# Substitutions at the interface of a minibinder and a Leptotrichia acetyltransferase

## The starting complex

The starting design is a helical, 93-residue minibinder that rests two helices and its C-terminal tail against a GNAT family acetyltransferase from unclassified Leptotrichia. The target sequence may represent one domain of that protein.

Target: MILPLEEHQLKNGITCQIRSPIEEDAQKFMEYRKTTNSETYFLLRYPEEVNFSIEQAEKFLKEYSEDEKALLIFVFLNGEIAGSISLRGVSNMMKLKHRANFGVMVRKKYWNLGIGNLLITRMLQIAKDTGYEQVELGVFENNENAIRIYKKIGFEEWGRVRRAFKLKNGNYYDEIIMGIML

Starting design: SRAEERAEEFFRFLDPEDAEKARAAFARTLADESGRSDPLWDVLRILSKGLGVPFLRRFARAVHENPDDFGLSPRQLSAVDFLVDEYSGFSAL

The two are predicted to dock like this:
Amino acid sequence: MILPLEEHQLKNGITCQIRSPIEEDAQKFMEYRKTTNSETYFLLRYPEEVNFSIEQAEKFLKEYSEDEKALLIFVFLNGEIAGSISLRGVSNMMKLKHRANFGVMVRKKYWNLGIGNLLITRMLQIAKDTGYEQVELGVFENNENAIRIYKKIGFEEWGRVRRAFKLKNGNYYDEIIMGIML
Amino acid sequence: SRAEERAEEFFRFLDPEDAEKARAAFARTLADESGRSDPLWDVLRILSKGLGVPFLRRFARAVHENPDDFGLSPRQLSAVDFLVDEYSGFSAL
């Protein structure tokens, strides 16, 4: 799916632009992914594991554009990608077609501007219009701020994977699987 | 080939049309002398959409345990990991 350019107001009157990616975004996308993975351990990869080519980035962005049941949205501020949300079907199997999942991230310098709420709320509207009946995500159990945001939007804990993450420092964290009915 | 036999352990669970597409994409993956991941991404997408992310993770585990059996390069293994992560629906705010 392709979301055309939209303008939205964030906290304190800041205006941002959101849209689906274009081919020219591939380099910015690579930089964005390396930056976000270096700013928090609440993503799956360490920065040294963010290792994909420009060709892989272009292929990845094109895949979302060509899939009528998938969506990728970038938020632009100051000429750079400030945040992103991805929506995908869980499976084409007839028992599973009604289910989608999503991934969301925001660059640390743009935290606390309401970008996460904007992206999730807009994605949920599109997910419902696409024909999905429920949307799910995975999150670190100790990402308390993110979980609070998801609960406020209406997400609930649907499952848990014990010791899903082992950090380099030897700490373990559960994965919480959260979901919402549309 | 051994690579095609190993991959067939996974493709046989797809609907016939998707299995044919996955086999063709995998054959293109093996024929890519550069070891680039582009055709492999089509295989991973077909597996994920057809059988779901848990099945894609089983494929990823198998290729990491015996990468030479699947005829996959280190660059192609990195692409497997990238797509598994992206398709897992993981969120961090």

All structures and effects described here come from computational prediction of the interface, and none is measured.

On binder helix 3, Trp41 lies against target Gln56, Lys59 and Phe60, while Asp42, Arg45 and Lys49 form salt bridges with target Lys59, Glu63 and Asp67, respectively. Helix 5 covers target Phe60 with Phe82 and Leu83, and its Asp85 and Glu86 pair with target Arg45 and Arg33. The tail, Gly89 to Leu93, hydrogen-bonds through its backbone to target strand residues Val104 and Gly138 and places Phe90 and Leu93 in largely hydrophobic surroundings.

Each variant is made from, and compared with, the running best, initially the starting design. All substitutions are in the binder.

## The tail and the helices leading to it

Variant 1 combines Lys49Asn, Arg75Ser, Glu86Asn and Phe90Arg, and the modelled interaction gets much weaker. The binder can no longer be placed reliably, so its new contacts are unknown. The substitutions remove the charges that pair with target Asp67 and Arg33 and put a charge where Phe90 meets target Leu43, Leu44, Phe140 and Phe165. Any of these could contribute.

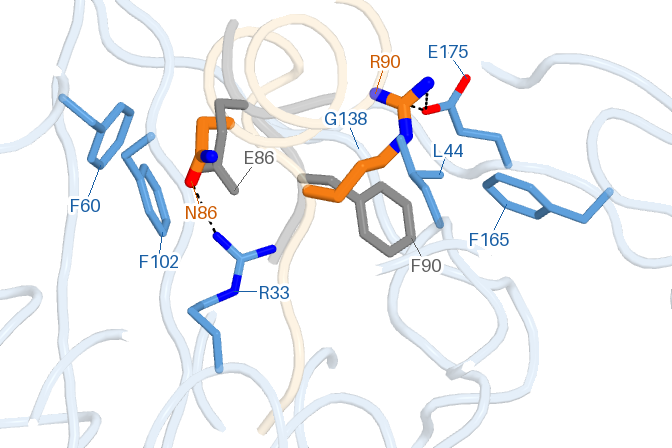
Phe90Arg and Glu86Asn are shown with old side chains in gray, new ones in orange and target residues, including Arg33, Leu44, Phe60 and Phe165, in blue. Only one of the repeated predictions is pictured each time, with dashes for its possible hydrogen bonds; some don't hold up in repeat predictions, and the text doesn't count them.

Variant 2, with Ser48Tyr, Ser78Asn, Phe90Ile and Ala92Tyr, is predicted to be neutral. In the tail, Tyr92 reaches beyond the alanine's contacts to target Thr36, Thr40, Met105 and Trp111 and hydrogen-bonds to target Glu39. On helix 3, Tyr48 meets target Arg88. Ile90, however, gives up target Leu43, Val139 and Phe140. Gains and losses may cancel, and the variant is not kept.

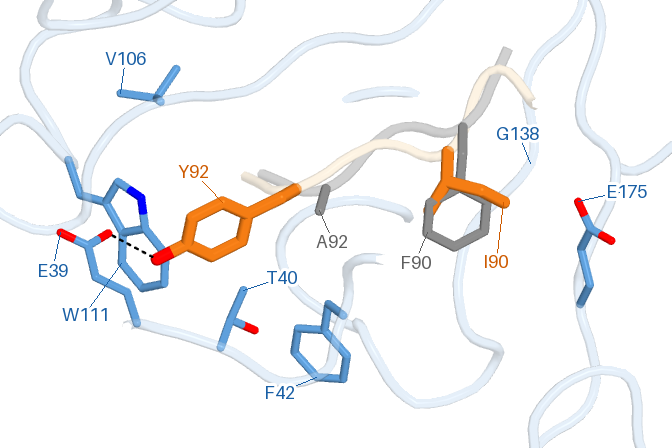
Ala92Tyr and Phe90Ile are shown with target Glu39, Thr40, Phe42, Trp111 and Gly138.

Phe90Met alone, in variant 3, leaves the modelled interaction essentially unchanged. Methionine retains target Leu44, Gly138, Phe140 and Phe165, loses target Leu43 and Val139, and adds a backbone hydrogen bond to target Val104. A flexible hydrophobic chain apparently can stand in for the ring, although the running best keeps Phe90.

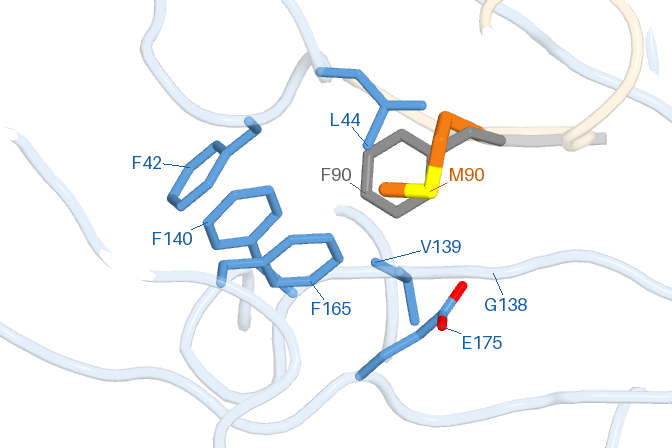
Phe90Met is shown with target Leu44, Gly138, Phe140 and Phe165.

Variant 4 carries Arg36Lys, Asp85Tyr, Tyr87Phe and Leu93Gln and is predicted to be strongly deleterious. No dependable binding geometry emerges. Leu93 normally sits among target Val104, Val106, Ala146, Ile149 and Tyr150, where a polar amide would probably be costly to bury. Tyr85 also lacks the charge that pairs with target Arg45, so the cause is not isolated.

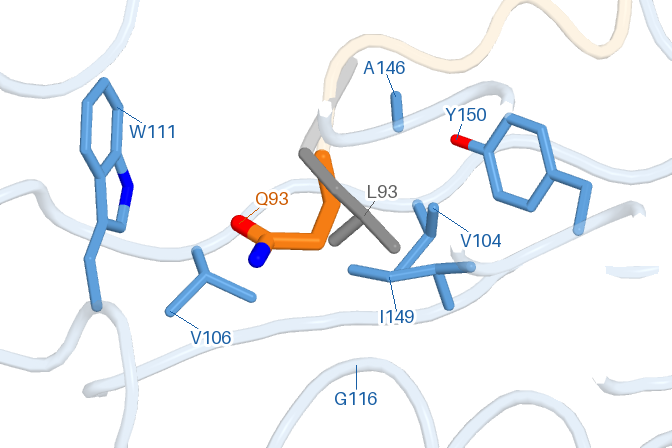
Leu93Gln is shown with target Val104, Val106, Ile149 and Tyr150.

With Gly50Pro, Ala79Gly, Phe90Met and Ser91Asn, variant 5 has a much weaker modelled interaction. Its position on the target is uncertain. Since Phe90Met is tolerated alone, the other changes are likelier causes. Proline restricts the loop after helix 3, glycine may loosen helix 5, and asparagine enlarges a side chain that hydrogen-bonds to the backbone of target Phe102 and Val104.

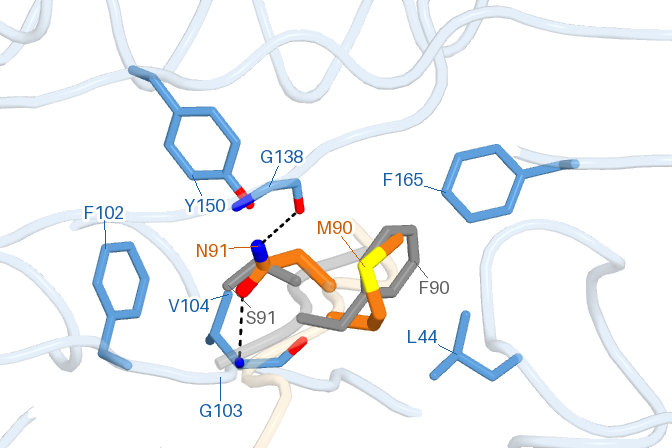
Phe90Met and Ser91Asn are shown with target Leu44, Phe102, Val104 and Phe165.

In variant 6, Arg36Asp, Ser48Glu, Lys49Arg and Phe82Leu are together predicted to be highly deleterious, and the arrangement of the complex is again unresolved. Leucine may fill less of the space that Phe82 occupies against target Arg45, Phe52 and Phe60, but its effect cannot be separated from the others. The starting design remains the running best.

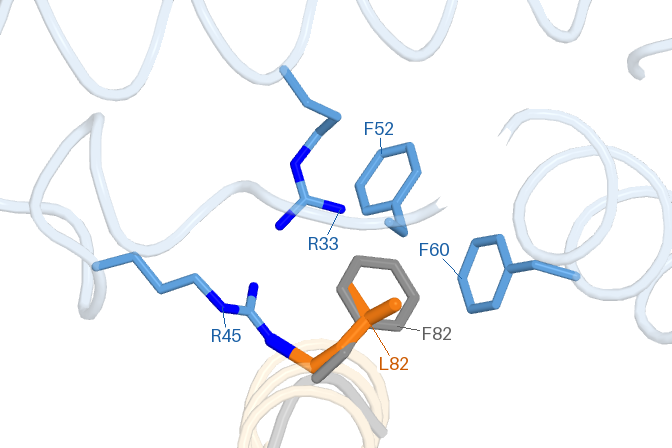
Phe82Leu is shown with target Arg33, Arg45, Phe52 and Phe60.

## Helix 3, its flanking loops and the tail

Variant 7 introduces Ala25Ser, Arg45Ser, Gly50Ser and Leu51Pro, and the modelled interaction gets stronger. Ser45 gives up the salt bridge to target Glu63 but also removes a positive charge from beside target Lys59. In the following loop, Ser50 only grazes target Met93, while Pro51 gains a backbone hydrogen bond to target Ser91. Binder Val53 gains another to target Val90, and Ser25 makes no lasting contact. Reduced repulsion or a better-positioned loop could explain the result. All four substitutions enter the running best.

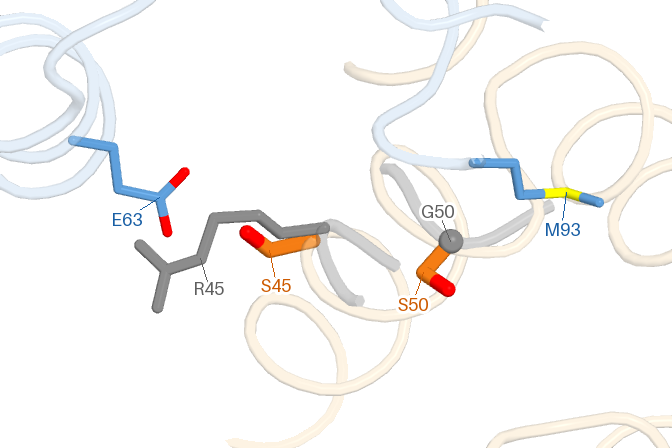
Arg45Ser and Gly50Ser are shown with target Glu63 and Met93.

Variant 8 introduces Trp41Phe, Ser48Leu, Gly89Val and Ser91Lys, and the modelled interaction gets far weaker. No trustworthy placement is found. Gly89 and Ser91 both bond to the backbone of target Gly138, and larger side chains may obstruct this close approach. Leucine also lacks the hydroxyl with which Ser48 bonds to target Arg88.

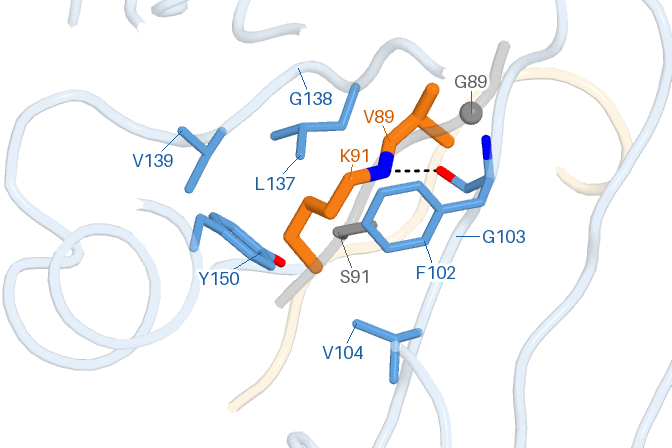
Ser91Lys and Gly89Val are shown with target Phe102, Val104, Leu137 and Gly138.

Ser37Pro, Ser45Gln, Pro54Ile and Phe90Met, in variant 9, are predicted to be neutral overall. Gln45 reaches target Glu63 with a hydrogen bond, whereas Pro37 exchanges a hydrogen bond to target Gln56 for simple packing. Met90 again covers most of the phenylalanine's site. These exchanges seem to balance, and none is carried forward.

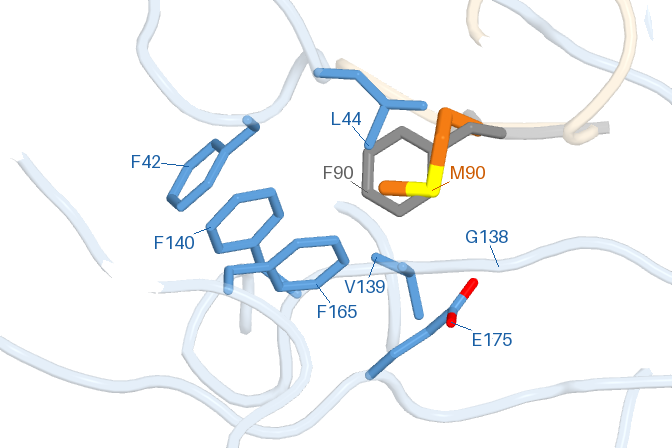
Phe90Met is shown with target Leu44, Val139, Phe140 and Phe165.

For variant 10, with Asp38Trp, Asp42Glu, Phe90Ala and Leu93Phe, the predicted effect is deleterious. Trp38 leans on target Lys59, but Glu42 loses the salt bridge to that residue. Of the phenylalanine's packing partners, Ala90 keeps only target Leu43. Phe93 stays in the leucine's pocket and adds target Ile120, though its backbone bond to target Asn143 disappears. The vacated space around position 90 is a plausible contributor.

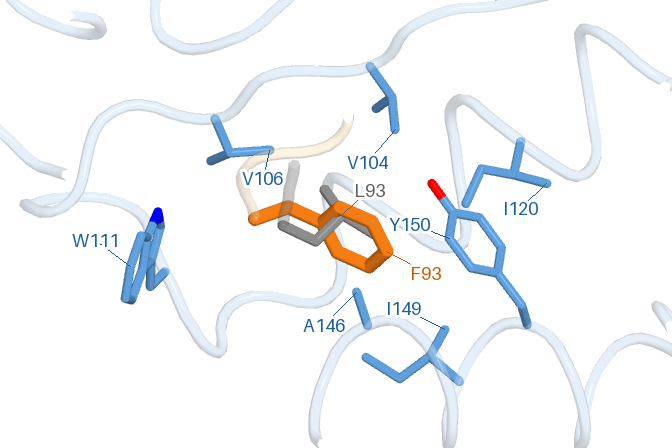
Leu93Phe is shown with target Val104, Val106, Ile120 and Tyr150.

Variant 11 contains only Ser91Asn, which weakens the modelled interaction. Asparagine keeps the serine's hydrogen bonds and trades contact with target Leu137 for target Phe102, Gly103, Val104 and Tyr150. Meanwhile, binder Leu93 loses touch with target Val106. The larger residue may crowd the site and shift the end of the tail, so added contact need not mean a better fit. Ser91 stays.

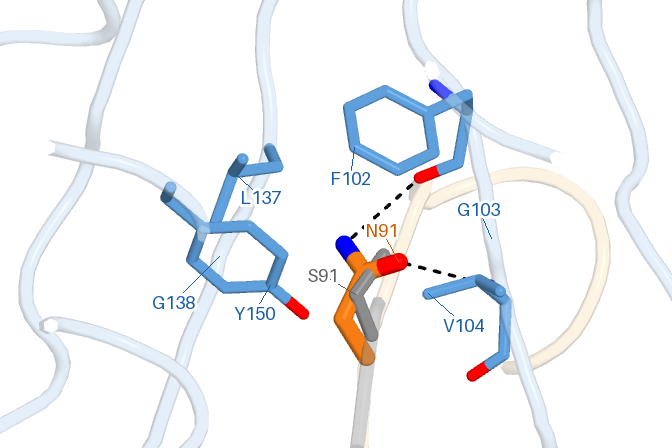
Ser91Asn is shown with target Phe102, Gly103, Val104, Leu137 and Tyr150.

Variant 12 contains only Trp41His, which is predicted to be strongly beneficial. Histidine keeps helix 3 against target Lys59 and Phe60, leaves target Gln56, and both touches and hydrogen-bonds to target Glu63. Binder Ser45 also bonds to that glutamate, and Lys49 gains contacts with target Ser91 and Asn92, although some backbone bonds elsewhere are lost. The smaller, more polar ring may let the helix settle better along this charged surface. His41 joins the running best.

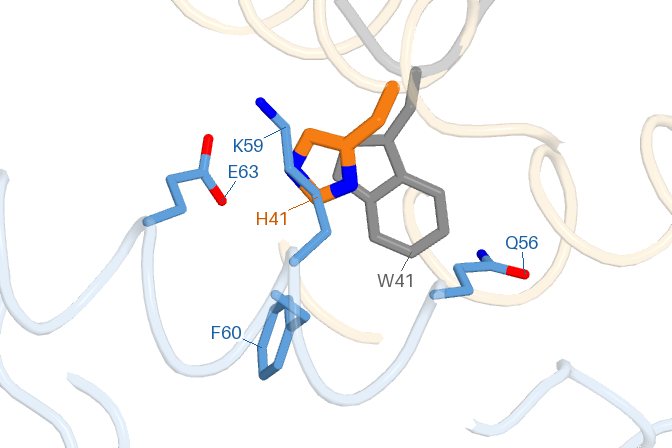
Trp41His is shown with target Gln56, Lys59, Phe60 and Glu63.

His41Trp, Lys49Asn, Leu72Met and Tyr87Phe make the modelled interaction of variant 13 much weaker. Asn49 bonds to target Arg88 but forfeits the salt bridge to target Asp67, and Phe87 lacks the hydroxyl that bonds to target Glu63. Met72 stays clear of the target. Trp41 here also hydrogen-bonds to target Glu63, which suggests that this bond alone does not account for histidine's advantage.

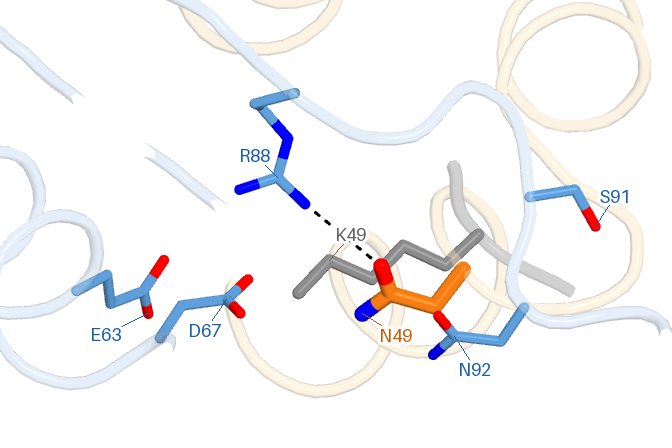
Lys49Asn is shown with target Asp67, Arg88, Ser91 and Asn92.

## Helix 5 and the C-terminal pocket

Variant 14 combines Lys49Arg, Val53Arg, Asp85Ala and Phe90Met and is predicted to be neutral. Arg49 preserves the salt bridge to target Asp67, Arg53 only skims the target, and Met90 retains most of the hydrophobic packing. Ala85 loses salt bridges to target Arg33 and Arg45, so these appear dispensable or compensated. Variant 12 remains the running best.

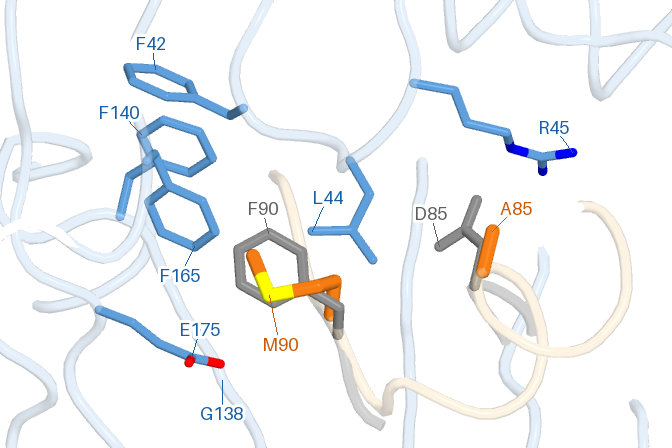
Phe90Met and Asp85Ala are shown with target Leu44, Arg45, Phe140 and Phe165.

With Ala79Leu, Glu86Met, Ala92Gly and Leu93Ile in variant 15, the modelled interaction gets stronger. On helix 5, Leu79 rests against target Gln56, which alanine scarcely reaches. Met86 replaces salt bridges to target Arg33 and Arg45 with packing against target Phe29 and Arg33, and keeps target Phe60. In the tail, Gly92 retains the backbone bond to target Val104 but loses target Phe42 and Leu43. Ile93 holds target Val104, Met105, Val106 and Tyr150 while releasing target Gly116, Ala146 and Ile149. Better nonpolar coverage by helix 5 is a plausible explanation, though no substitution is isolated. All four are carried forward.

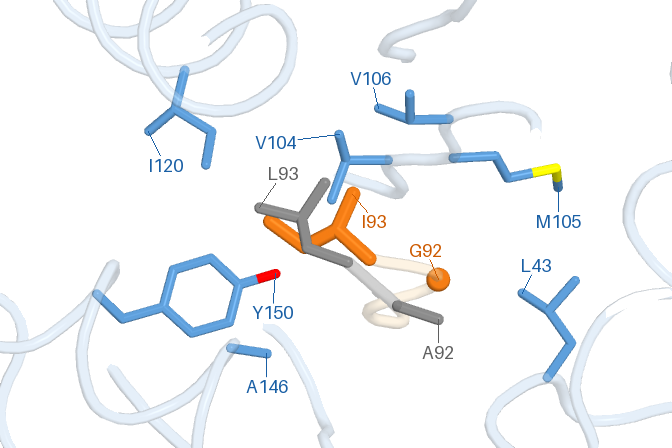
Leu93Ile and Ala92Gly are shown with target Leu43, Val104, Met105, Val106 and Tyr150.

Variant 16, carrying His41Trp, Lys49Asn, Pro51Arg and Met86Val, is predicted to be deleterious. Asn49 again loses target Asp67, Arg51 lacks the proline's firm contacts with target Ser91 and Met93, and the shorter Val86 reaches only target Phe60. Trp41 keeps the hydrogen bond to target Glu63 but reverses an earlier favorable substitution. Each change could play a part.

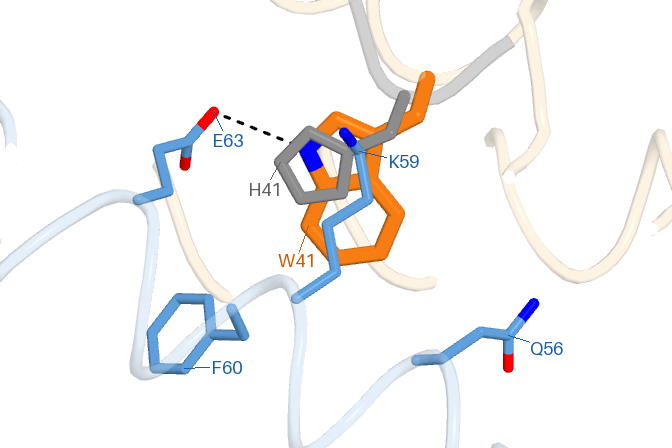
His41Trp is shown with target Gln56, Lys59, Phe60 and Glu63.

Ile93Val, the sole change in variant 17, makes the modelled interaction weaker. Valine keeps target Val104 and Val106 but loses target Met105 and Tyr150, along with the backbone bond to target Asn143. Both side chains are hydrophobic and beta-branched, so valine's shorter reach is the likely cause. Ile93 is retained.

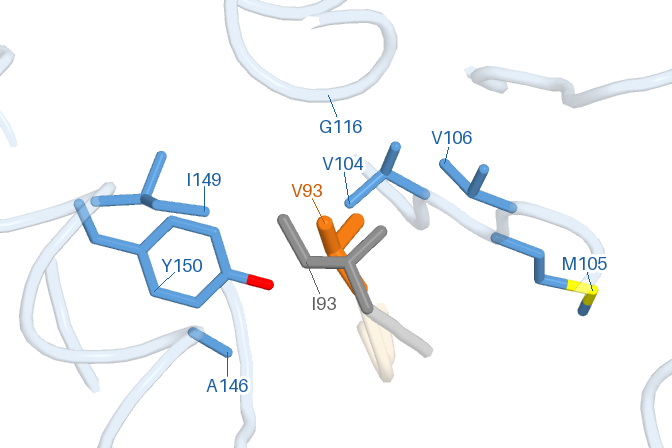
Ile93Val is shown with target Val104, Met105, Val106 and Tyr150.

In variant 18, Phe82Trp, Met86Leu, Tyr87Phe and Phe90Leu are predicted to be strongly deleterious. Trp82 gains target Arg33 but leaves target Phe29 and Phe60, while Leu86 loses target Phe29 and Arg33. Phe87 no longer bonds to target Glu63 or Asn101. Leu90 keeps most of its packing but loses backbone bonds to target Phe102 and Val104. Although each change is chemically conservative, together they appear to disturb the fit of helix 5 and the tail.

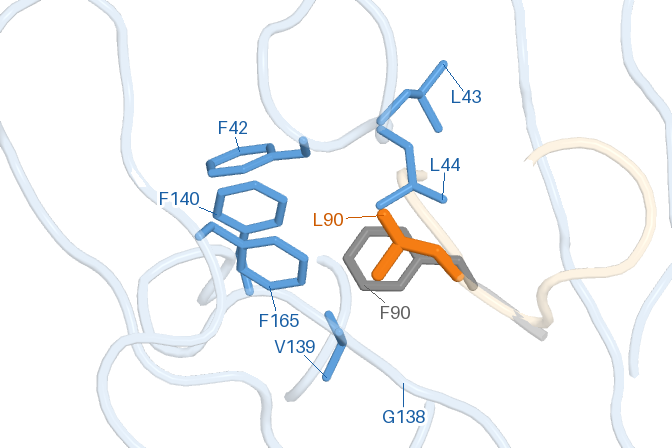
Phe90Leu is shown with target Leu43, Leu44, Phe140 and Phe165.

## The interface as a whole

Variant 15 is the overall best, with a confidently predicted interface and a much stronger modelled interaction than the starting design. It carries Ala25Ser, Trp41His, Arg45Ser, Gly50Ser, Leu51Pro, Ala79Leu, Glu86Met, Ala92Gly and Leu93Ile.

Final design: SRAEERAEEFFRFLDPEDAEKARASFARTLADESGRSDPLHDVLSILSKSPGVPFLRRFARAVHENPDDFGLSPRQLSLVDFLVDMYSGFSGI

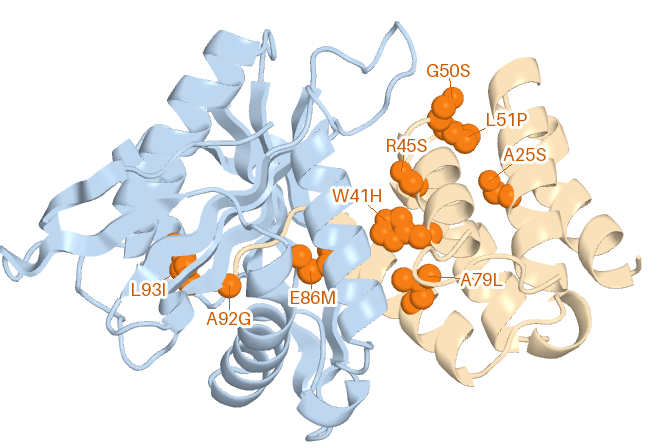
The final complex is shown with the target in pale blue, the binder in pale orange and the side chains that differ from the start as orange spheres.

The predictions favor a binder tail whose backbone pairs with target Val104 and Gly138. Position 90 suits a large hydrophobic side chain, with phenylalanine and methionine comparable. Position 91 prefers serine to asparagine, while position 92 appears permissive. Position 93 suits isoleucine or leucine, which are long enough to reach target Tyr150.

On helix 3, the clearest preference is histidine over tryptophan at position 41. Combined substitutions also point, less certainly, to an uncharged polar residue at 45, a positive charge at 49 facing target Asp67, and proline at 51 in the following loop. On helix 5, they favor Phe82 and Met86 against target Phe29 and Phe60, and Tyr87 with its hydroxyl toward target Glu63. Salt bridges from binder positions 85 and 86 seem replaceable.

The predictions argue most directly against asparagine at 91, valine at 93 and tryptophan at 41. With evidence only from grouped changes, they also argue against a charged or very small residue at 90, a polar residue at 93, added bulk at 89, and removal of either the charge at 49 or the hydroxyl at 87.